The target is the Clp protease N-terminal domain-containing protein of Mycobacterium alsense.

Target sequence: MVAAPPSPFHRTDTLQLVQALDTLGRSGRAVVMQAHQEAYRYASRYVGTAHLLLALVSDGSSPITTALWSRGAELDVIRRRFERHIRARADQPARVVHLAYSPNAKAVLINAAGRAHATATATAPEHLWWAMSGARRSVAGQLLAGLGQLGYLQRACAGA

Starting binder: MNKEERKEFKKMYMEIKKLVDEGKREEGLKLGEKYKKETKFPMAKELLQVVINNFRAENPPND

The two are predicted to dock like this:
Amino acid sequence: MVAAPPSPFHRTDTLQLVQALDTLGRSGRAVVMQAHQEAYRYASRYVGTAHLLLALVSDGSSPITTALWSRGAELDVIRRRFERHIRARADQPARVVHLAYSPNAKAVLINAAGRAHATATATAPEHLWWAMSGARRSVAGQLLAGLGQLGYLQRACAGA
Amino acid sequence: MNKEERKEFKKMYMEIKKLVDEGKREEGLKLGEKYKKETKFPMAKELLQVVINNFRAENPPND
């Protein structure tokens, strides 16, 4: 019996990522497109979980998002904490095109697609929030935890 | 993508991946660019760009 060793995480995840992106519904695609725009604003070479978070928080279509706003976790607050974390402002030139995704951002997208599949729906912002709630070690998780909102998010998504 | 488009896309992906896995990364990326240029399906073009980006970007920082 010959079994190939597992591929490196990034290479094995590419097909899963593409399949996940293919399942995005209209609102989910809008969030992902906005996340690329956020990455461009910070001259990032990669779309990360923080860019996905900024995109999710900017989109008011999900009740989870509006609940976070009412708790003080608004876009400007999260953006300010992110900029402090990376020690940069949004005004840096965007010089990189054709952005890849960070490993944690891939995991969020893949896990969101898995959640949407389990409920037989297109991937939407609510599934992205669900996946993000489990991404405790990501920059997005750290930003939410720093605002005292990660526990709330986890509870809100667990009831679903 | 519909079922037939996904099947065709997976074939293109597997050819690219085979080259990359064989250590012929630039050949794989060139094949990806060729398929992206040739396909008539807008979603396939977008997803092939994702494949190219991810195979090109070794060891992206984890956030």

All structures and binding effects here are inferred by computation, not observed in experiments.

## Mutant 1: N53Y

Binder Asn53, in helix 3, hydrogen-bonds to the backbone of target His98 and rests against Ala100. What does tyrosine do here?

Prediction: The mutation is computed to be unfavorable, so the starting binder remains the baseline. Tyr53 lies against target His98 and Leu99, but the hydrogen bond disappears, as does a salt bridge from binder Glu46 to target Arg29. The ring may be too bulky to sit here without shifting the binder.

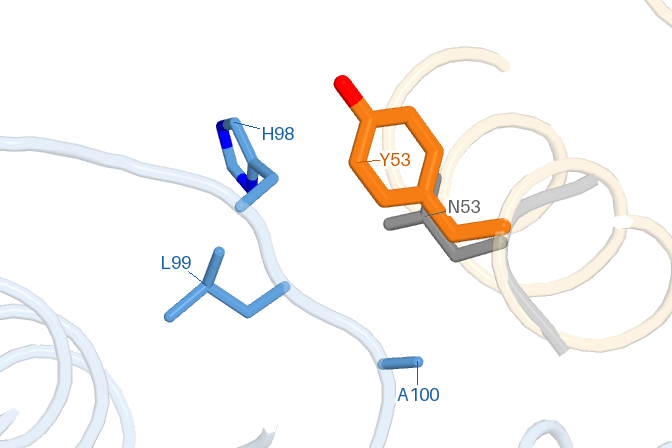
N53Y beside target His98, Leu99 and Ala100, with the old side chain gray, the new one orange and target residues blue. These views use one predicted model apiece and draw its polar contacts as dashes; only those that persist from model to model count as bonds in the text.

## Mutant 2: L47E+V50T

In binder helix 3, Leu47 contacts target Val18, Leu21 and Asp22, while Val50 contacts Leu17, Val18 and Leu21. How do polar replacements fare?

Prediction: This pair is computed to be strongly unfavorable, leaving no reliable binding arrangement. Both mutations put polar groups on a hydrophobic patch, and Glu47 could also repel target Asp22. Their separate shares are unknown.

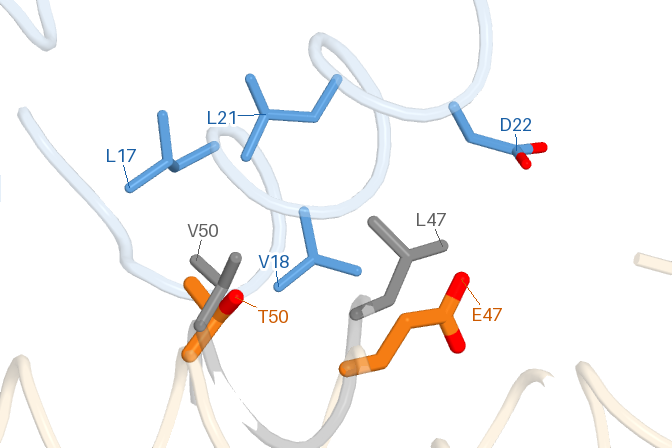
L47E+V50T with target Leu17, Val18, Leu21 and Asp22.

## Mutant 3: Y13N

Tyr13, in binder helix 1, lies against target Thr14 and Leu15. What follows from changing it to asparagine?

Prediction: The computed effect is very unfavorable, and the binder cannot be placed with confidence. A short amide probably cannot cover the surface that the aromatic ring did.

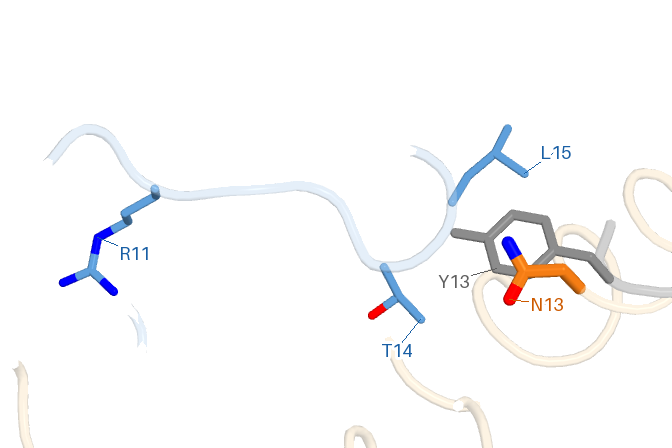
Y13N with target Arg11, Thr14 and Leu15.

## Mutant 4: F9S

Phe9, also in binder helix 1, rests on target Val18. How does serine compare?

Prediction: Serine is computed to be highly unfavorable, and the position of the binder becomes uncertain. Removing the ring likely leaves a gap over the valine.

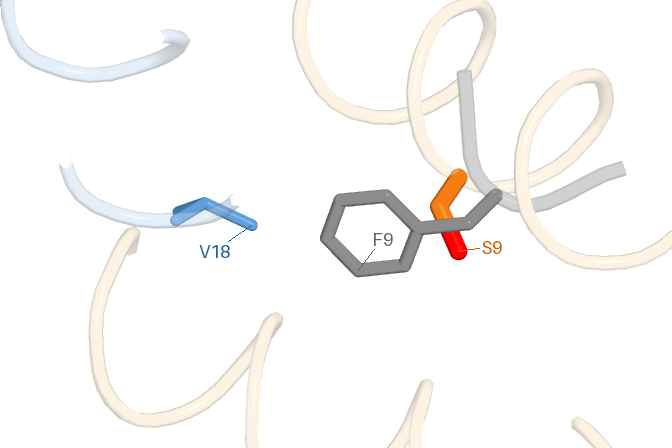
F9S with target Val18.

## Mutant 5: F9R

What if the same binder phenylalanine, against target Val18, becomes arginine?

Prediction: Again the computed result is strongly unfavorable, with no dependable model of the complex. Arginine is large but charged, so this position seems to need nonpolar surface as well as size.

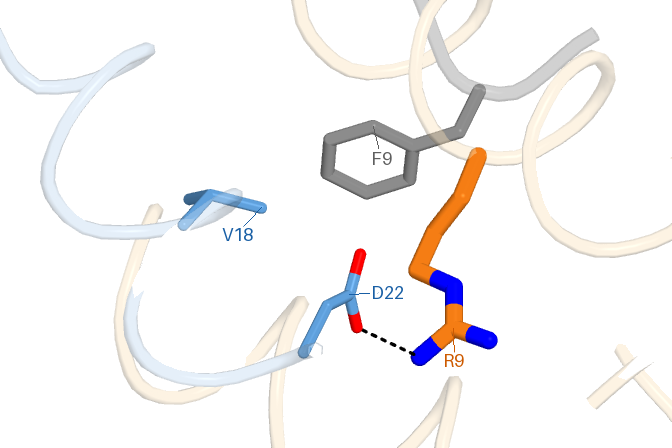
F9R with target Val18 and Asp22.

## Mutant 6: P61Q+D63S

In the binder's tail, Pro61 touches target Tyr46. Asp63 contacts target Gly48 and hydrogen-bonds with Thr49, Ser102 and the backbone of Val139. What happens when both change?

Prediction: The pair is computed to be neutral and is not kept. Neither new residue holds a steady contact, and binder Pro60 and Asn62 lose contacts too. The tail apparently contributes less than its many interactions suggest.

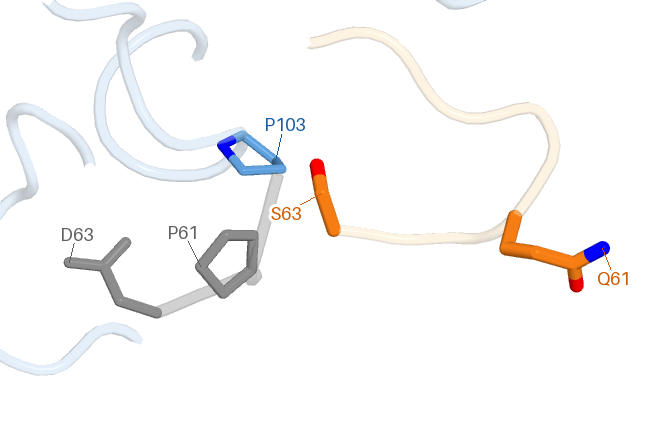
P61Q+D63S near target Pro103, with the old binder overlaid on the new pose.

## Mutant 7: E58P

Binder Glu58, in the loop after helix 3, makes no lasting target contact. What does proline do there?

Prediction: E58P is computed to be favorable and joins the baseline. Pro58 makes no lasting contact either, but binder Asn54 now touches and hydrogen-bonds to target Thr14. Proline restricts the backbone and may help position the end of the helix.

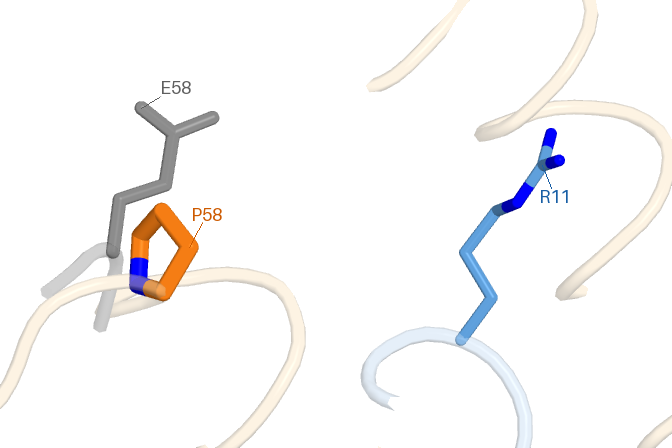
E58P with target Arg11.

## Mutant 8: K17N+N62D

Lys17, in binder helix 1, leans on target Arg11. In the tail, Asn62 contacts target Pro103 and hydrogen-bonds to Asn104. How does replacing both turn out?

Prediction: The computed effect is neutral, so the baseline stands. Asn17 only grazes Arg11, and Asp62 keeps just the Pro103 contact, while binder Arg6 gains a salt bridge to target Asp22. These losses may be minor or offset by the gain.

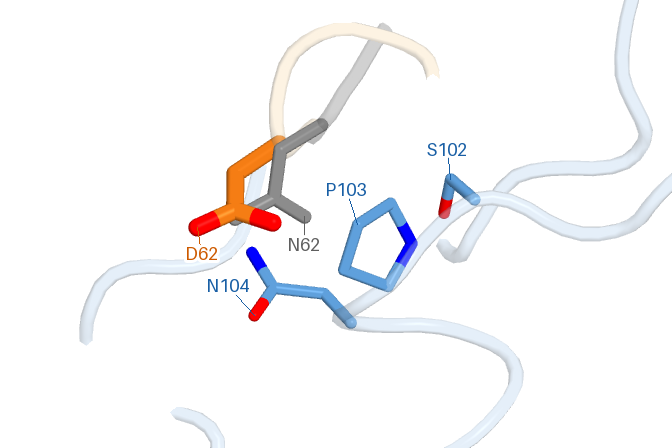
N62D with target Ser102, Pro103 and Asn104.

## Mutant 9: D21E

Asp21, in binder helix 1, only brushes target Arg11. What does a longer acidic side chain do?

Prediction: It is computed to be neutral and is not adopted. Glu21 forms no steady contact, suggesting that this position is peripheral.

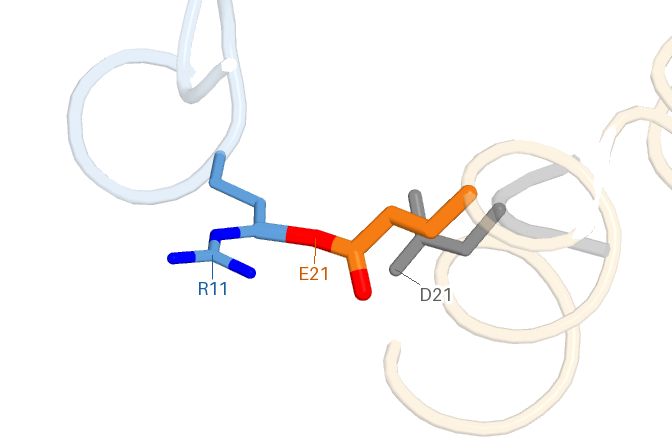
D21E with target Arg11.

## Mutant 10: F9H

How does histidine compare with binder Phe9 against target Val18?

Prediction: Histidine is computed to be unfavorable, though less severely than serine or arginine. It still touches Val18, but binder Leu47 loses target Leu21. A ring seems to preserve some of the fit, although this smaller, more polar one suits valine less well.

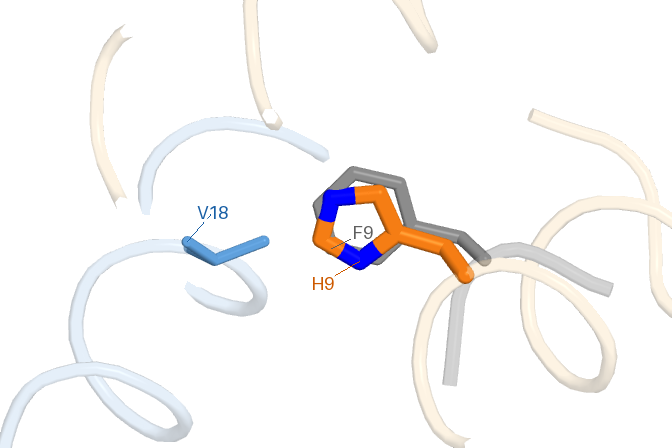
F9H with target Val18.

## Mutant 11: R25K+N54E

Arg25, in binder helix 2, has no stable target contact. Asn54, in helix 3, hydrogen-bonds to target Thr14 and Lys106. What is the effect of changing both?

Prediction: Together they are computed to be favorable, and both enter the baseline. Glu54 forms a salt bridge with target Lys106, hydrogen-bonds to the Tyr101 backbone, and contacts Thr14, Leu17 and Ala100. Its reach and charge plausibly explain the gain, since Lys25 stays off the interface, but neither mutation is tested alone.

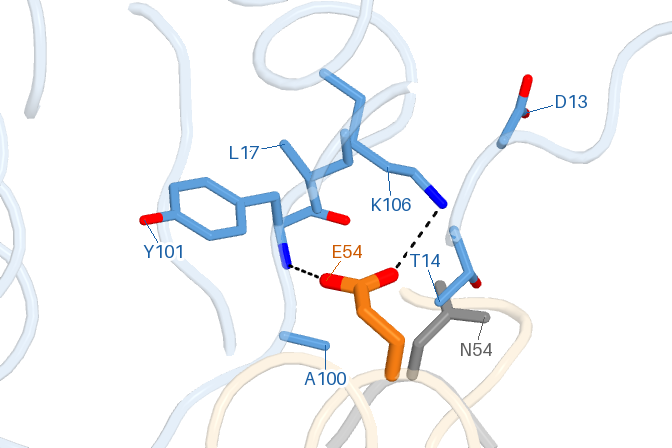
N54E with target Asp13, Thr14, Leu17, Ala100, Tyr101 and Lys106.

## Mutant 12: P60I

Pro60, in the binder's tail, rests on target Tyr46. How does isoleucine fare?

Prediction: The swap is computed to be neutral and is dropped. Ile60 keeps Tyr46 and adds target Ala100, Tyr101 and Ser102, while binder Asp21 gains a salt bridge to target Arg11. The contacts do not explain why no benefit follows.

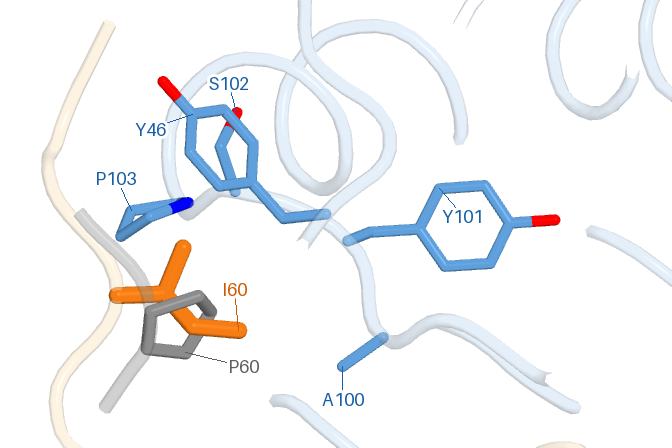
P60I with target Tyr46, Ala100, Tyr101, Ser102 and Pro103.

## Mutant 13: R6K+N53V

Arg6, in binder helix 1, grazes target Asp22. Binder Asn53 now contacts target His98 and Leu99, hydrogen-bonding to the latter's backbone. What do lysine and valine do?

Prediction: Their combined effect is computed to be neutral, leaving the baseline unchanged. Lys6 keeps the charge and the faint contact. Val53 gives up the hydrogen bond but touches target His98, Leu99 and Ala100, which may compensate.

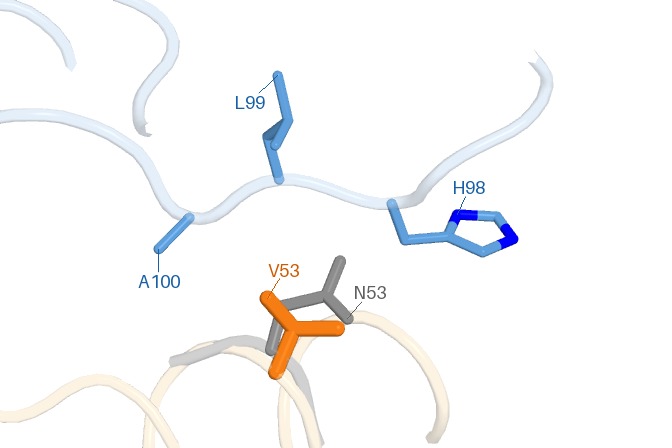
N53V with target His98, Leu99 and Ala100.

## Mutant 14: N53V

What happens when binder Asn53, beside target His98 and Leu99, is the only residue changed to valine?

Prediction: This too is computed to be neutral and is not kept. Valine touches the same three target residues, and binder Val50 loses target Leu17. Given the tyrosine result, compactness seems to matter more here than hydrogen bonding.

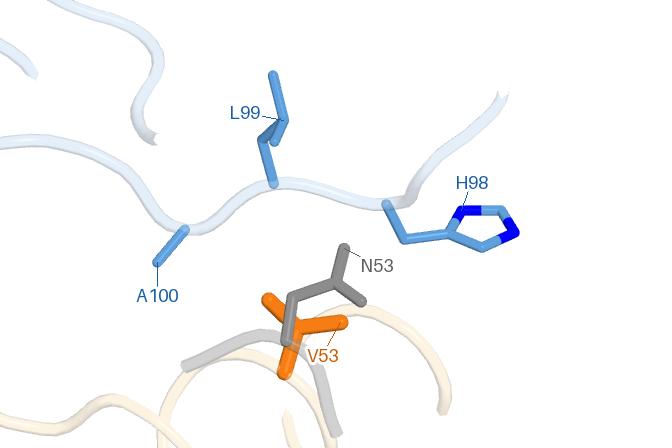
N53V alone, with target His98, Leu99 and Ala100.

## Mutant 15: D21E

In the current baseline, binder Asp21 has no steady target contact. How does glutamate behave in this setting?

Prediction: Once more the computed outcome is neutral, and the aspartate stays. Glu21 also finds no lasting partner, so its extra length probably matters little.

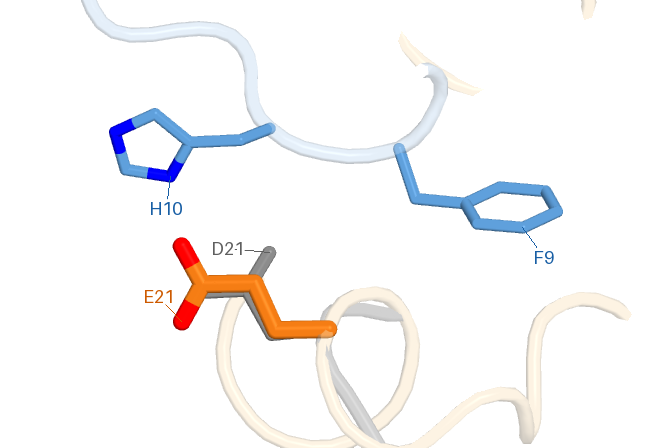
D21E with target Phe9 and His10.

## Mutant 16: D21E+N53V

Binder Asp21 sits off the interface, while Asn53 meets target His98 and Leu99. What does combining their mutations do?

Prediction: Like each part, the combination is computed to be neutral, and the baseline holds. Glu21 remains unengaged and Val53 again touches target His98, Leu99 and Ala100, with no sign of cooperation.

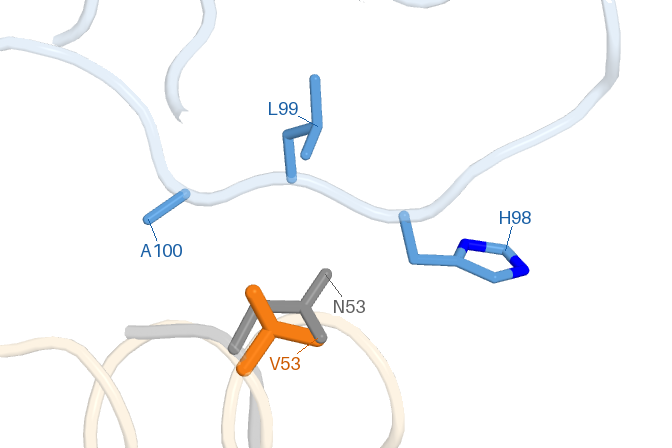
N53V, from the double mutant, with target His98, Leu99 and Ala100.

## Mutant 17: Y13H+E54V

Binder Tyr13 covers target Thr14 and Leu15. Binder Glu54 pairs with target Lys106, hydrogen-bonds to the Tyr101 backbone and touches Thr14, Leu17 and Ala100. How do histidine and valine compare?

Prediction: The mutant is computed to be strongly unfavorable. His13 retains both neighbors, but Val54 keeps only Thr14, and binder Val50 loses target Val18. Losing the salt bridge and hydrogen bond is a likely cause, though the more polar ring at position 13 may contribute.

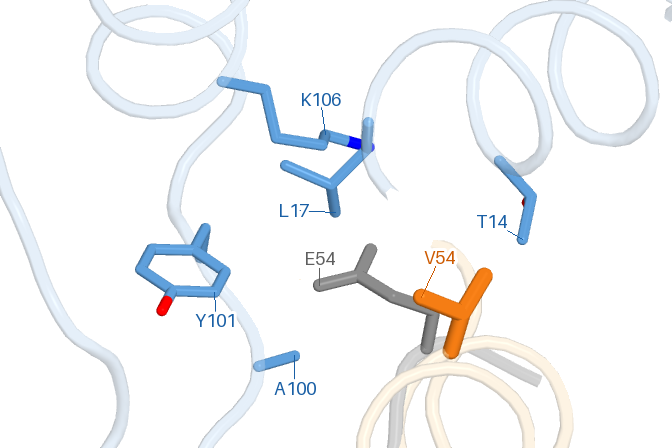
E54V with target Thr14, Leu17, Ala100, Tyr101 and Lys106.

## Mutant 18: E54V+D63L

Binder Glu54 engages target Lys106 and Tyr101, while Asp63 hydrogen-bonds with target Thr49, Ala50, Ser102 and Val139. What if both acids become hydrophobic?

Prediction: A large unfavorable effect is computed, so the baseline stays. Val54 scarcely reaches target Thr14, and Leu63 holds only Thr49, through its own backbone. Because the tail tolerated lost contacts earlier and mutant 17 shares E54V, position 54 is the likelier cause, though it is not isolated.

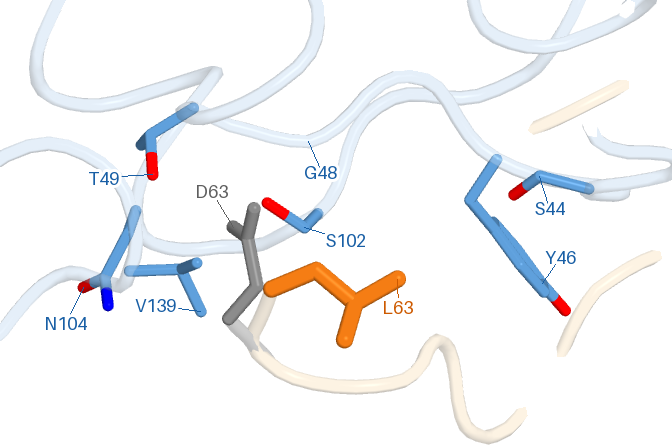
D63L with target Ser44, Tyr46, Gly48, Thr49, Ser102, Asn104 and Val139.

## What the target wants

The best design carries R25K+N54E+E58P. It is computed to be much more favorable than the starting binder, with a confidently modelled interface.

Final binder: MNKEERKEFKKMYMEIKKLVDEGKKEEGLKLGEKYKKETKFPMAKELLQVVINEFRAPNPPND

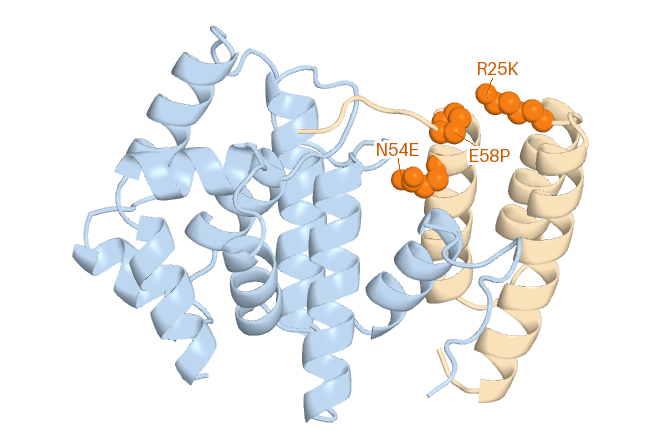
The final complex, with the target pale blue, the binder pale orange and side chains that differ from the start as orange spheres.

The predictions favor nonpolar cover for the target helix bearing Thr14, Leu15, Leu17, Val18 and Leu21. The binder supplies it with aromatic Phe9 and Tyr13 and aliphatic Leu47 and Val50, the last two tested only together. Small polar or charged replacements are best avoided in this group, and even histidine falls short at position 9.

Beside that patch, the predictions favor glutamate at binder position 54, reaching target Lys106 and the Tyr101 backbone. Both mutants with valine there fare much worse, though each carries a second mutation. Binder position 53 accepts compact asparagine or valine against target His98 and Leu99, whereas bulky tyrosine is disfavored.

Proline is favored at binder position 58, perhaps for its effect on backbone shape. The tail beyond it and binder position 21 appear more tolerant, and extra contacts there bring no predicted gain.